Student: The target is a putative acetyltransferase from Bacillota, possibly a single domain of it: MLYRLPGLDDEAILRDYVQEHYDYGEQHISASYSLTSMAYGDWVEKIKRCAETGEGESGRSLVLLCFDQERLVGLLSVRYELSRELSESIGDIGYGVRPTERRKGYATIMLRHALDICREKGKTSVIVGCYKDNVASARTIQKNGGVFIGENDNYTKGRPSLYFRIDL

The starting design is an 83-residue minibinder: MFTNKRLKRLFDELAELFSDAFGPDIEPELSPKEAEEILEAILKAIEKNGSEELAKSLLRKLAKNPRVFFAVYDAVLRYLARQ

Predicted starting complex, target first:
């Protein structure tokens, strides 16, 4: 697996990634942030700025393209400078795998890579959340050592989110 | 001096984080009146102390419940539209 920040030359590959989600009836694309609502060049610059100097309350963070050979299989977000409050509300790590590449073990490998990044940044634990009905994500988190710490419906009334802690 | 532009920027940044983590359809929990009362309290506290750090601390407390956060965010957008 290759992990790298997005560049200006990645627009077509990211548009294809986004379009596959739409083709599968999915509008929410994890770890993409404002990719679909900003001019592409501005989005690339924003992601670079987040990585290098940080932004506002969230500090520094990474958004990584995840490649298997030349194929973009997923996006990975690592928010390693969140306050305790934001970490407990949002989670420290977000990820998604494109519909056609799911159930091949990519999510487990990508989450492991994010944990390695967090260790290198000096974190001793992370919080990762998912909707309760997303059984695949909950399994991925547990395979990486996630311990259940709570649930709530603070994001979507009537649709609980599960929160896990992973000790590093 | 803390500005309306900085206030909006802080809310916009948190709104993006929430929307990416779990999706865009986060329904506000508070009535518009309740949200405006909270915003007024925040603005008064910032005016007295003049500190961006205080604004960030208050936003971290709002962020504990995204539905409360988005109710106050709607109030911020209404407030700024009147300026």
């Amino acid at each position: 697996m290759l992990y790298r920040l997005p560049g200006l030359d990645d627009e077509a590959i990211l548009r294809d990634y986004v379009q596959e989600h739409y083709d599968y009836g999915e509008q929410h694309i994890s770890a993409s942030y404002s990719l679909t609502s900003m001019a592409y060049g501005d989005w690339v610059e924003k992601i670079k700025r987040c990585a290098e100097t940080g932004e506002g309350e969230s500090g520094r963070s990474l958004v990584l393209l995840c490649f298997d050979q030349e194929r973009l299989v997923g996006l990975l977000s690592v928010r390693y400078e969140l306050s305790r409050e934001l970490s407990e509300s949002i989670g420290d790590i977000g990820y998604g795998v494109r519909p056609t590449e799911r159930r091949k073990g990519y999510a487990t490998i990508m989450l492991r890579h994010a944990l390695d990044i967090c260790r290198e940044k000096g974190k001793t634990s992370v919080i990762v959340g998912c909707y309760k009905d997303n059984v695949a994500s909950a399994r991925t988190i547990q395979k990486n050592g996630g311990v259940f710490i709570g649930e709530n419906d603070n994001y979507t009334k009537g649709r609980p989110s599960l929160y896990f802690r992973i000790d590093l | 001096m803390f500005t309306n532009k900085r206030l909006k920027r802080l809310f916009d940044e948190l709104a993006e984080l929430f929307s990416d983590a779990f999706g865009p359809d986060i329904e506000p929990e508070l009535s518009p009146k309740e949200a405006e009362e909270i915003l007024e309290a925040i603005l008064k506290a910032i005016e007295k102390n003049g500190s961006e750090e205080l604004a960030k601390s208050l936003l971290r407390k709002l962020a504990k419940n995204p539905r409360v956060f988005f109710a106050v965010y709607d109030a911020v957008l209404r407030y700024l539209a009147r300026q």

Where do they meet?

Tutor: Binder helix 1 lies against the target's H28 to S34 loop, its helical residues L86 and I90, and strands around Y131 and S161. Binder helix 3 faces the target's acidic E57 and E85, and helix 4 meets the target's D153 to K157 loop. All structures and binding outcomes here are computed, not measured. Each design is compared with its parent, the best one so far.

Student: I need a binder at least as good as the parent. Does K to R at position 64 clear that bar?

Tutor: Yes, it is predicted to match it. This helix 3 residue keeps its backbone hydrogen bond to target N154. Arginine adds a salt bridge to target E85 but sits near target R84, so attraction and repulsion may cancel.

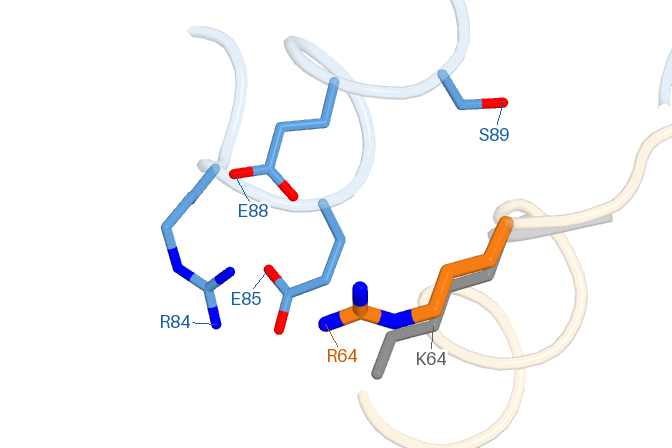
K to R at position 64 near target R84 and E85, with the old side chain gray, the new one orange and target residues blue. Here and below, any dashes link polar atoms that lie close in one sampled model; only those that persist from model to model count as bonds in the text.

Student: What happens to predicted affinity with E to D at position 16?

Tutor: It falls. Aspartate on helix 1 keeps the salt bridge to target K46 and a hydrogen bond to target S34. Being shorter, it loses contact with target Y33 and the S34 backbone, though those losses may not be the cause.

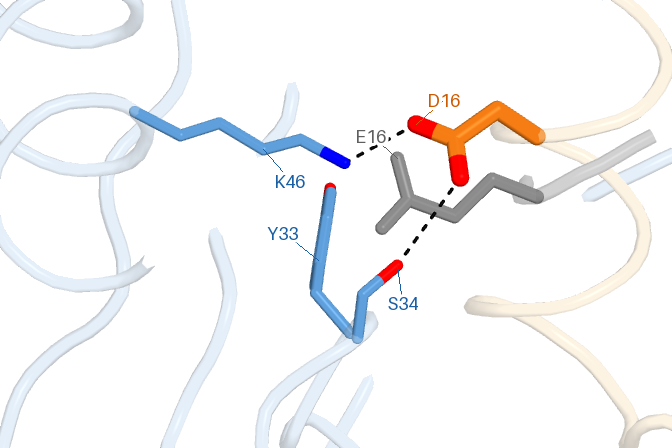
E to D at position 16, with target Y33, S34 and K46.

Student: Does P to L at position 66 improve recognition of the target?

Tutor: No, predicted recognition worsens. Proline on helix 4 rests against target N154 and Y155; leucine keeps Y155 and forms a backbone hydrogen bond with N154. Helix 1 contacts also shift, with binder F22 leaving target G129 and C130 for I90, so the cost may be indirect.

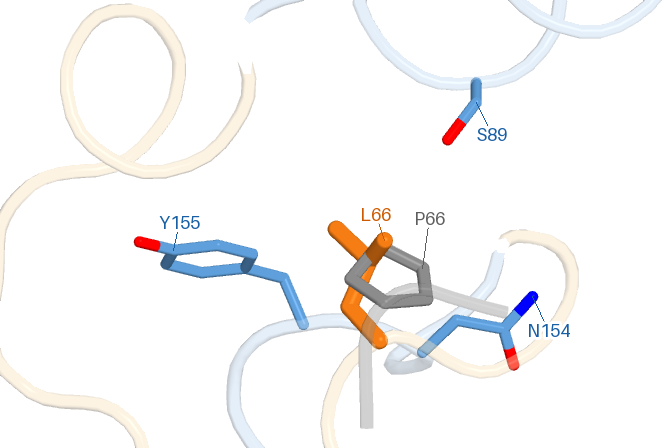
P to L at position 66, with target S89, N154 and Y155.

Student: Is L to R at position 14 predicted to improve on the parent?

Tutor: No, it is roughly equal. Arginine keeps this helix 1 position against target L86 and adds salt bridges to target E57 and E85. Packing lost elsewhere, including binder L17 against target Y33, may offset them.

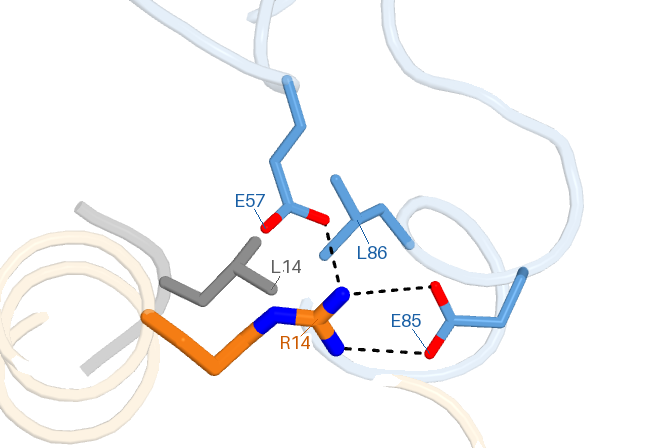
L to R at position 14, with target E57, E85 and L86.

Student: Quick check on S to Y at position 19 with R to Q at position 60: gain, loss or wash?

Tutor: A predicted wash. Binder position 19 goes from grazing target H28 to making a backbone hydrogen bond with it. On helix 3, position 60 trades a salt bridge to target E57, and packing against E57 and E85, for a hydrogen bond to E57.

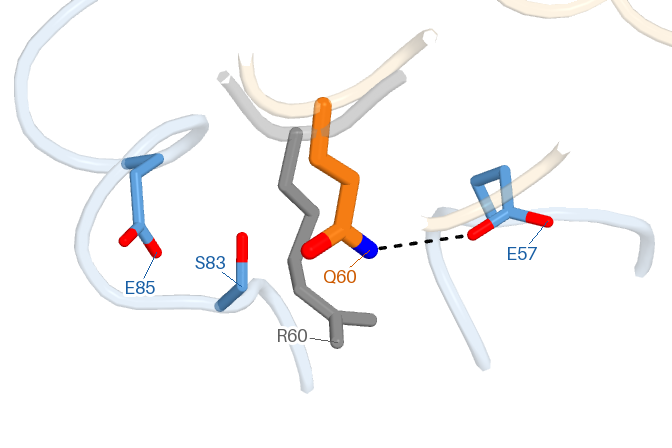
R to Q at position 60, with target E57, S83 and E85.

Student: Does D to F at position 20 with R to D at position 67 at least match the parent?

Tutor: No, it is predicted to fall far short, and no reliable bound arrangement emerges. In the parent, binder D20 hydrogen bonds to the backbone of target A31, S32 and Y33, which a phenyl ring cannot do. Binder R67 bonds to the backbone of target D153 and N154, where aspartate would bring a negative charge near D153. Either change could be responsible.

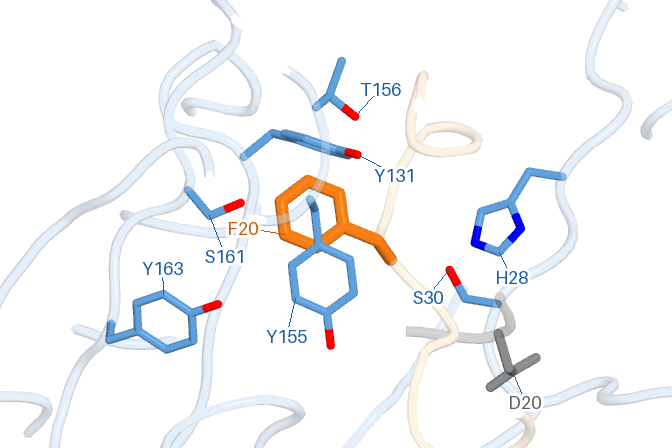
D to F at position 20, laid onto the parent's pose, with target H28, S30 and Y131.

Student: How does predicted affinity respond to E to G at position 16 with P to L at position 66?

Tutor: It holds steady. Glycine gives up the contacts with target Y33, S34 and K46, while leucine again bonds to target N154 through the backbone. Binder D20 gains a hydrogen bond to target S34. The contacts don't explain why this pair is tolerated when leucine alone, or aspartate at 16, does worse. The starting design remains the parent.

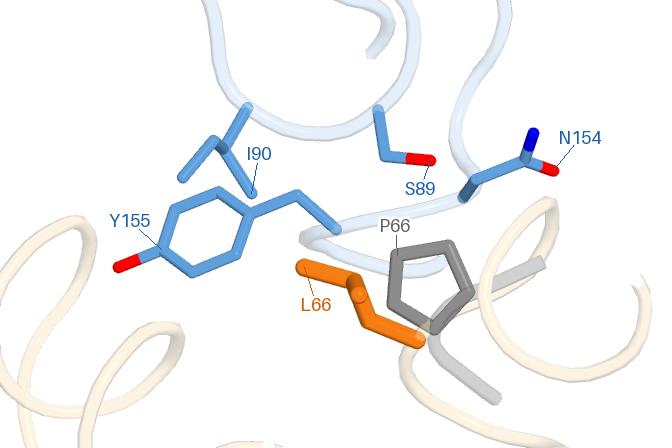
P to L at position 66, with target I90, N154 and Y155.

Student: Does F to R at position 22 give better recognition?

Tutor: Yes, predicted recognition improves greatly, and this becomes the parent. At the end of helix 1, arginine preserves phenylalanine's packing against target G129, C130, Y131 and Y155, and its backbone hydrogen bond to Y131. Where the ring simply leaned on target S161, arginine forms a hydrogen bond. This spot probably suits a long side chain with a polar tip.

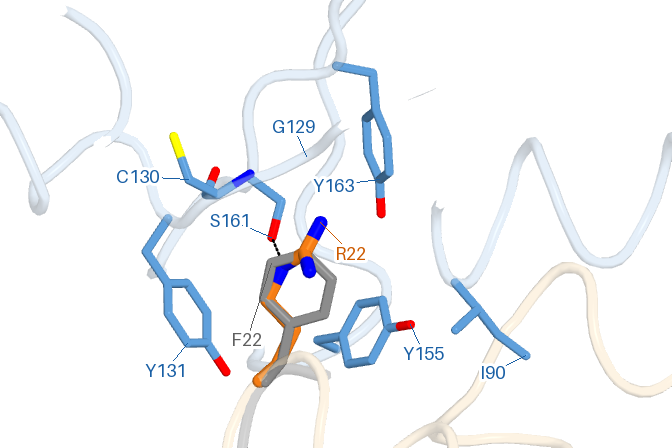
F to R at position 22, with target G129, C130, Y131, Y155 and S161.

Student: Is L to I at position 59 with R to K at position 60 an improvement on that new parent?

Tutor: No, it is predicted to be about equal. Neither residue at binder position 59 holds onto the target. Lysine at 60 only brushes target E57, S83 and E85, but binder K56 gains a salt bridge to E57, perhaps replacing arginine's.

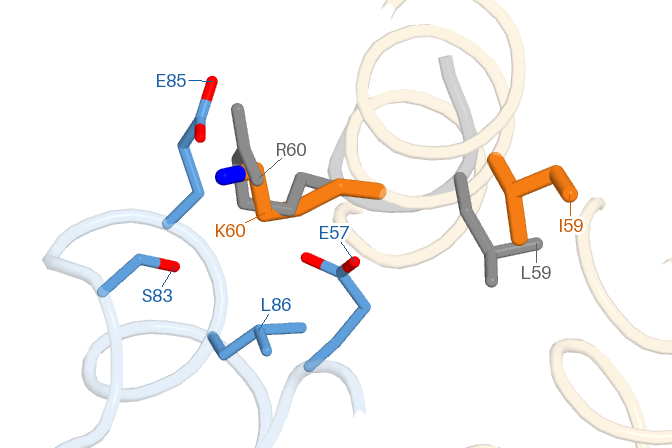
R to K at position 60 and L to I at position 59, with target E57 and E85.

Student: Gain, loss or wash for S to D at position 57 with L to I at position 59?

Tutor: A wash, as modelled. Neither helix 3 position makes lasting target contact before or after. Contacts around target E57 and E85 reshuffle with no evident net effect.

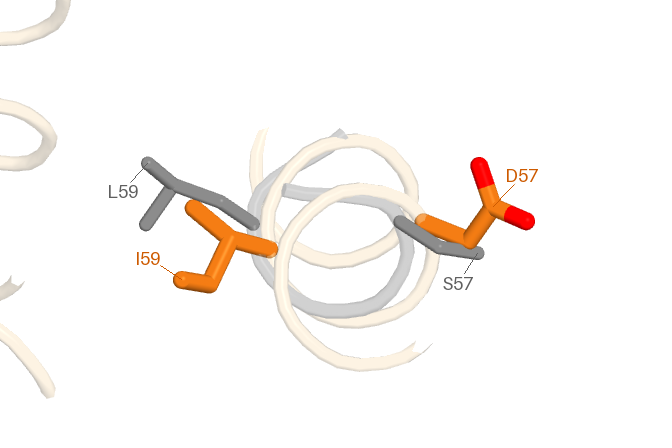
S to D at position 57 and L to I at position 59, with no target residue close enough to draw.

Student: Is R to V at position 22 with K to F at position 56 at least as good as the parent?

Tutor: No, the prediction is far worse, and the binder cannot be placed with confidence. Valine is short and cannot replace arginine's hydrogen bond to target S161, while phenylalanine removes a positive charge beside target E57. The earlier gain at 22 makes valine the likelier cause, but the changes are not separated.

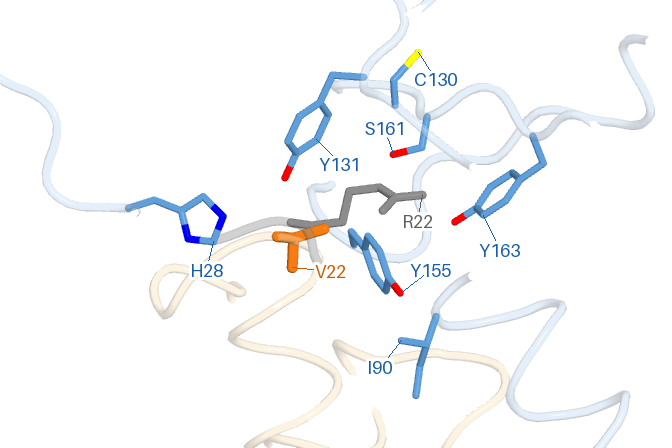
R to V at position 22, with target C130, Y131, Y155 and S161.

Student: Describe the effect of K to S at position 44 on predicted affinity.

Tutor: It stays level. This helix 2 position has no stable target contact with either side chain, which probably explains the tolerance.

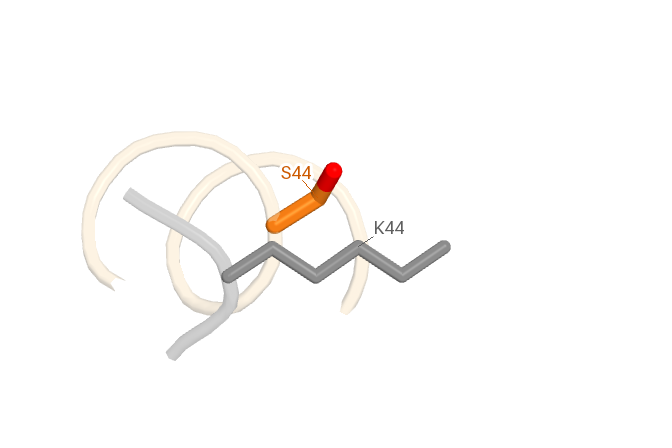
K to S at position 44, with no target residue close enough to draw.

Student: Does D to G at position 25 with A to G at position 63 improve recognition?

Tutor: No, predicted recognition is unaffected. Binder D25, in a loop, has only a glancing contact with target T156 to lose. Position 63 on helix 3 bonds to target S89 through its backbone, which glycine also does.

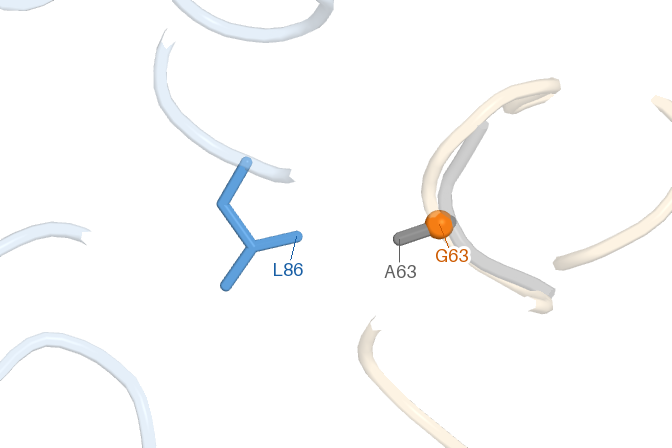
A to G at position 63, with target L86.

Student: Is D to A at position 20 with P to I at position 24 predicted to be an improvement?

Tutor: No, a large step backward, with no dependable model of the complex. Alanine lacks the carboxylate that engages the target backbone from A31 to Y33. Binder P24 only skims target H28, so losing aspartate is the more obvious suspect, though proline may also shape the binder's loop.

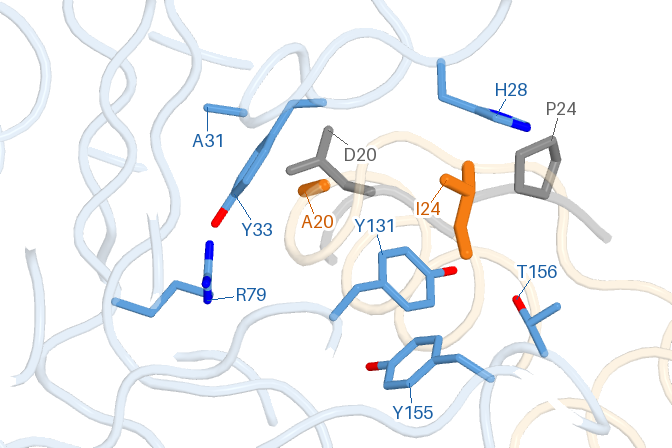
D to A at position 20 and P to I at position 24, with target H28, A31 and Y33.

Student: D to Y at position 20 with R to Y at position 67: gain, loss or wash?

Tutor: A large predicted loss, and again the placement is uncertain. The parent's R67 bonds to the backbone of target D153 and N154 and lies along Y155 and K157. Bulky, neutral tyrosines probably reproduce neither that fit nor binder D20's. Every replacement of D20 so far fares badly, but always alongside another change.

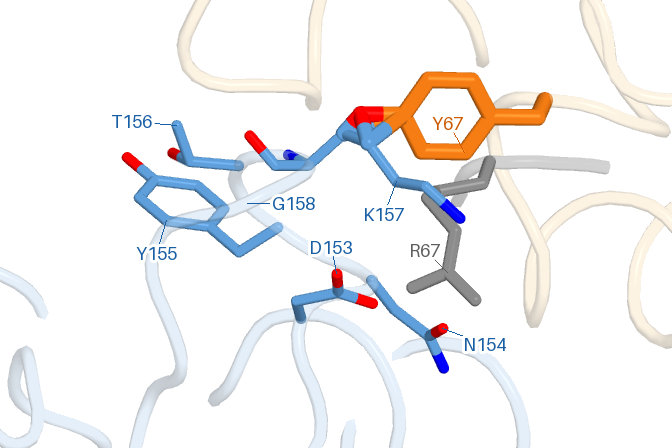
R to Y at position 67, with target D153, N154, Y155 and K157.

Student: Does K to E at position 33 meet the parent's standard?

Tutor: Yes, it is expected to match it. The charge reverses, but this helix 2 position makes no persistent target contact either way. The parent still carries only the change at 22.

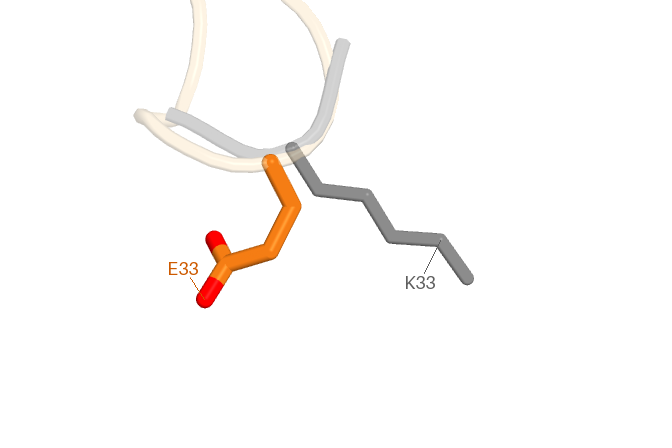
K to E at position 33, with no target residue close enough to draw.

Student: What does E to W at position 13 with L to Q at position 17 do to predicted affinity?

Tutor: It rises, and both helix 1 changes are carried forward. Glutamate at 13 lies against target E55, G56 and E57, hydrogen bonding to E57 and S58. Tryptophan bonds to the target's E55 backbone instead and extends the packing to S58 and L86, while removing a negative charge beside an acidic loop. Glutamine at 17 keeps leucine's contact with target I90 but drops Y33. Either change, or both, may supply the gain.

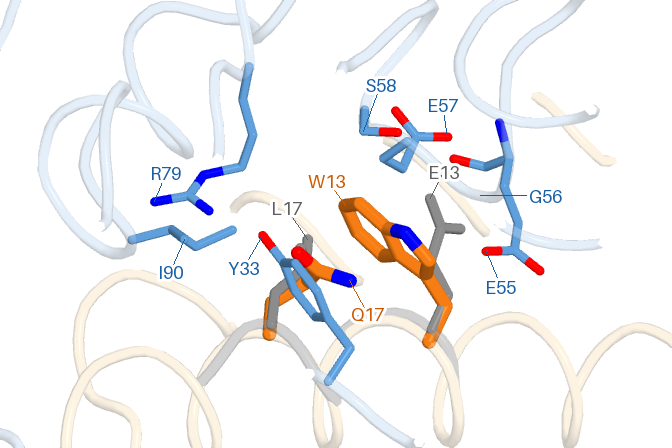
E to W at position 13 and L to Q at position 17, with target Y33, E55 to S58, and I90.

Student: Does Q to L at position 17 with L to I at position 59 improve recognition?

Tutor: No, predicted recognition worsens. Leucine regains target Y33, but binder W13 shifts from target E57 and L86 toward K46 and C50, and binder L14 loses target I90. Position 59 loses only a faint touch on target E57. Since isoleucine there appears in earlier neutral designs, glutamine at 17 probably matters, perhaps by helping to position W13.

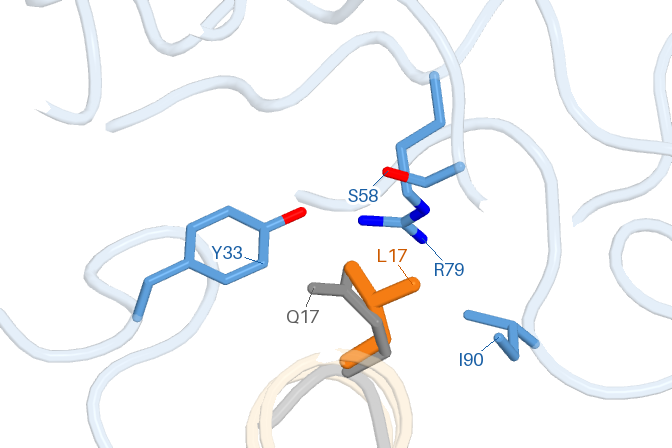
Q to L at position 17, with target Y33, S58, R79 and I90.

Student: Which design is best overall?

Tutor: The one combining E to W at position 13, L to Q at position 17 and F to R at position 22. It is predicted to bind far better than the start, with a confidently modelled interface: MFTNKRLKRLFDWLAEQFSDARGPDIEPELSPKEAEEILEAILKAIEKNGSEELAKSLLRKLAKNPRVFFAVYDAVLRYLARQ

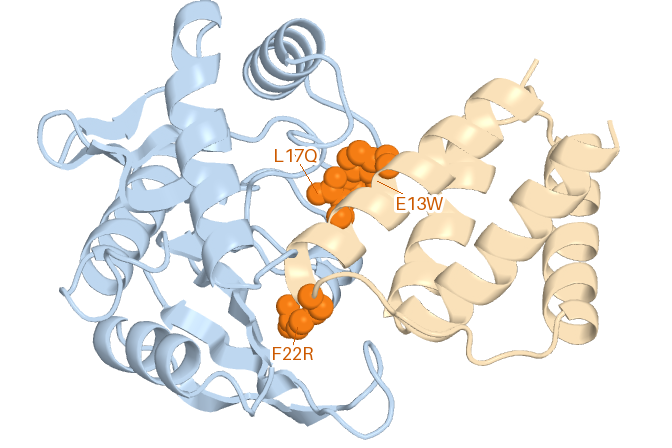
The whole final complex, with the target pale blue, the binder pale orange and side chains that differ from the start as orange spheres.

Student: What does this target want from a binder?

Tutor: The predictions favor an interface led by helix 1. The clearest preference is arginine at 22, long enough to pack against target Y131 and Y155 and polar enough to bond to S161. They also favor a broad aromatic at 13, tryptophan, against the target's E55 to S58 loop, paired with polar glutamine at 17. Aspartate at 20 and arginine at 67, both bonding to target backbone, appear worth keeping, although that evidence comes from paired changes.

They disfavor designs that put aromatics or alanine at 20, or valine at 22 with phenylalanine at 56. Aspartate at 16 and leucine at 66 each do worse alone. Extra salt bridges from binder positions 14 and 64 bring no predicted gain, and positions without firm target contact, such as 33, 44 and 57, tolerate the changes tried.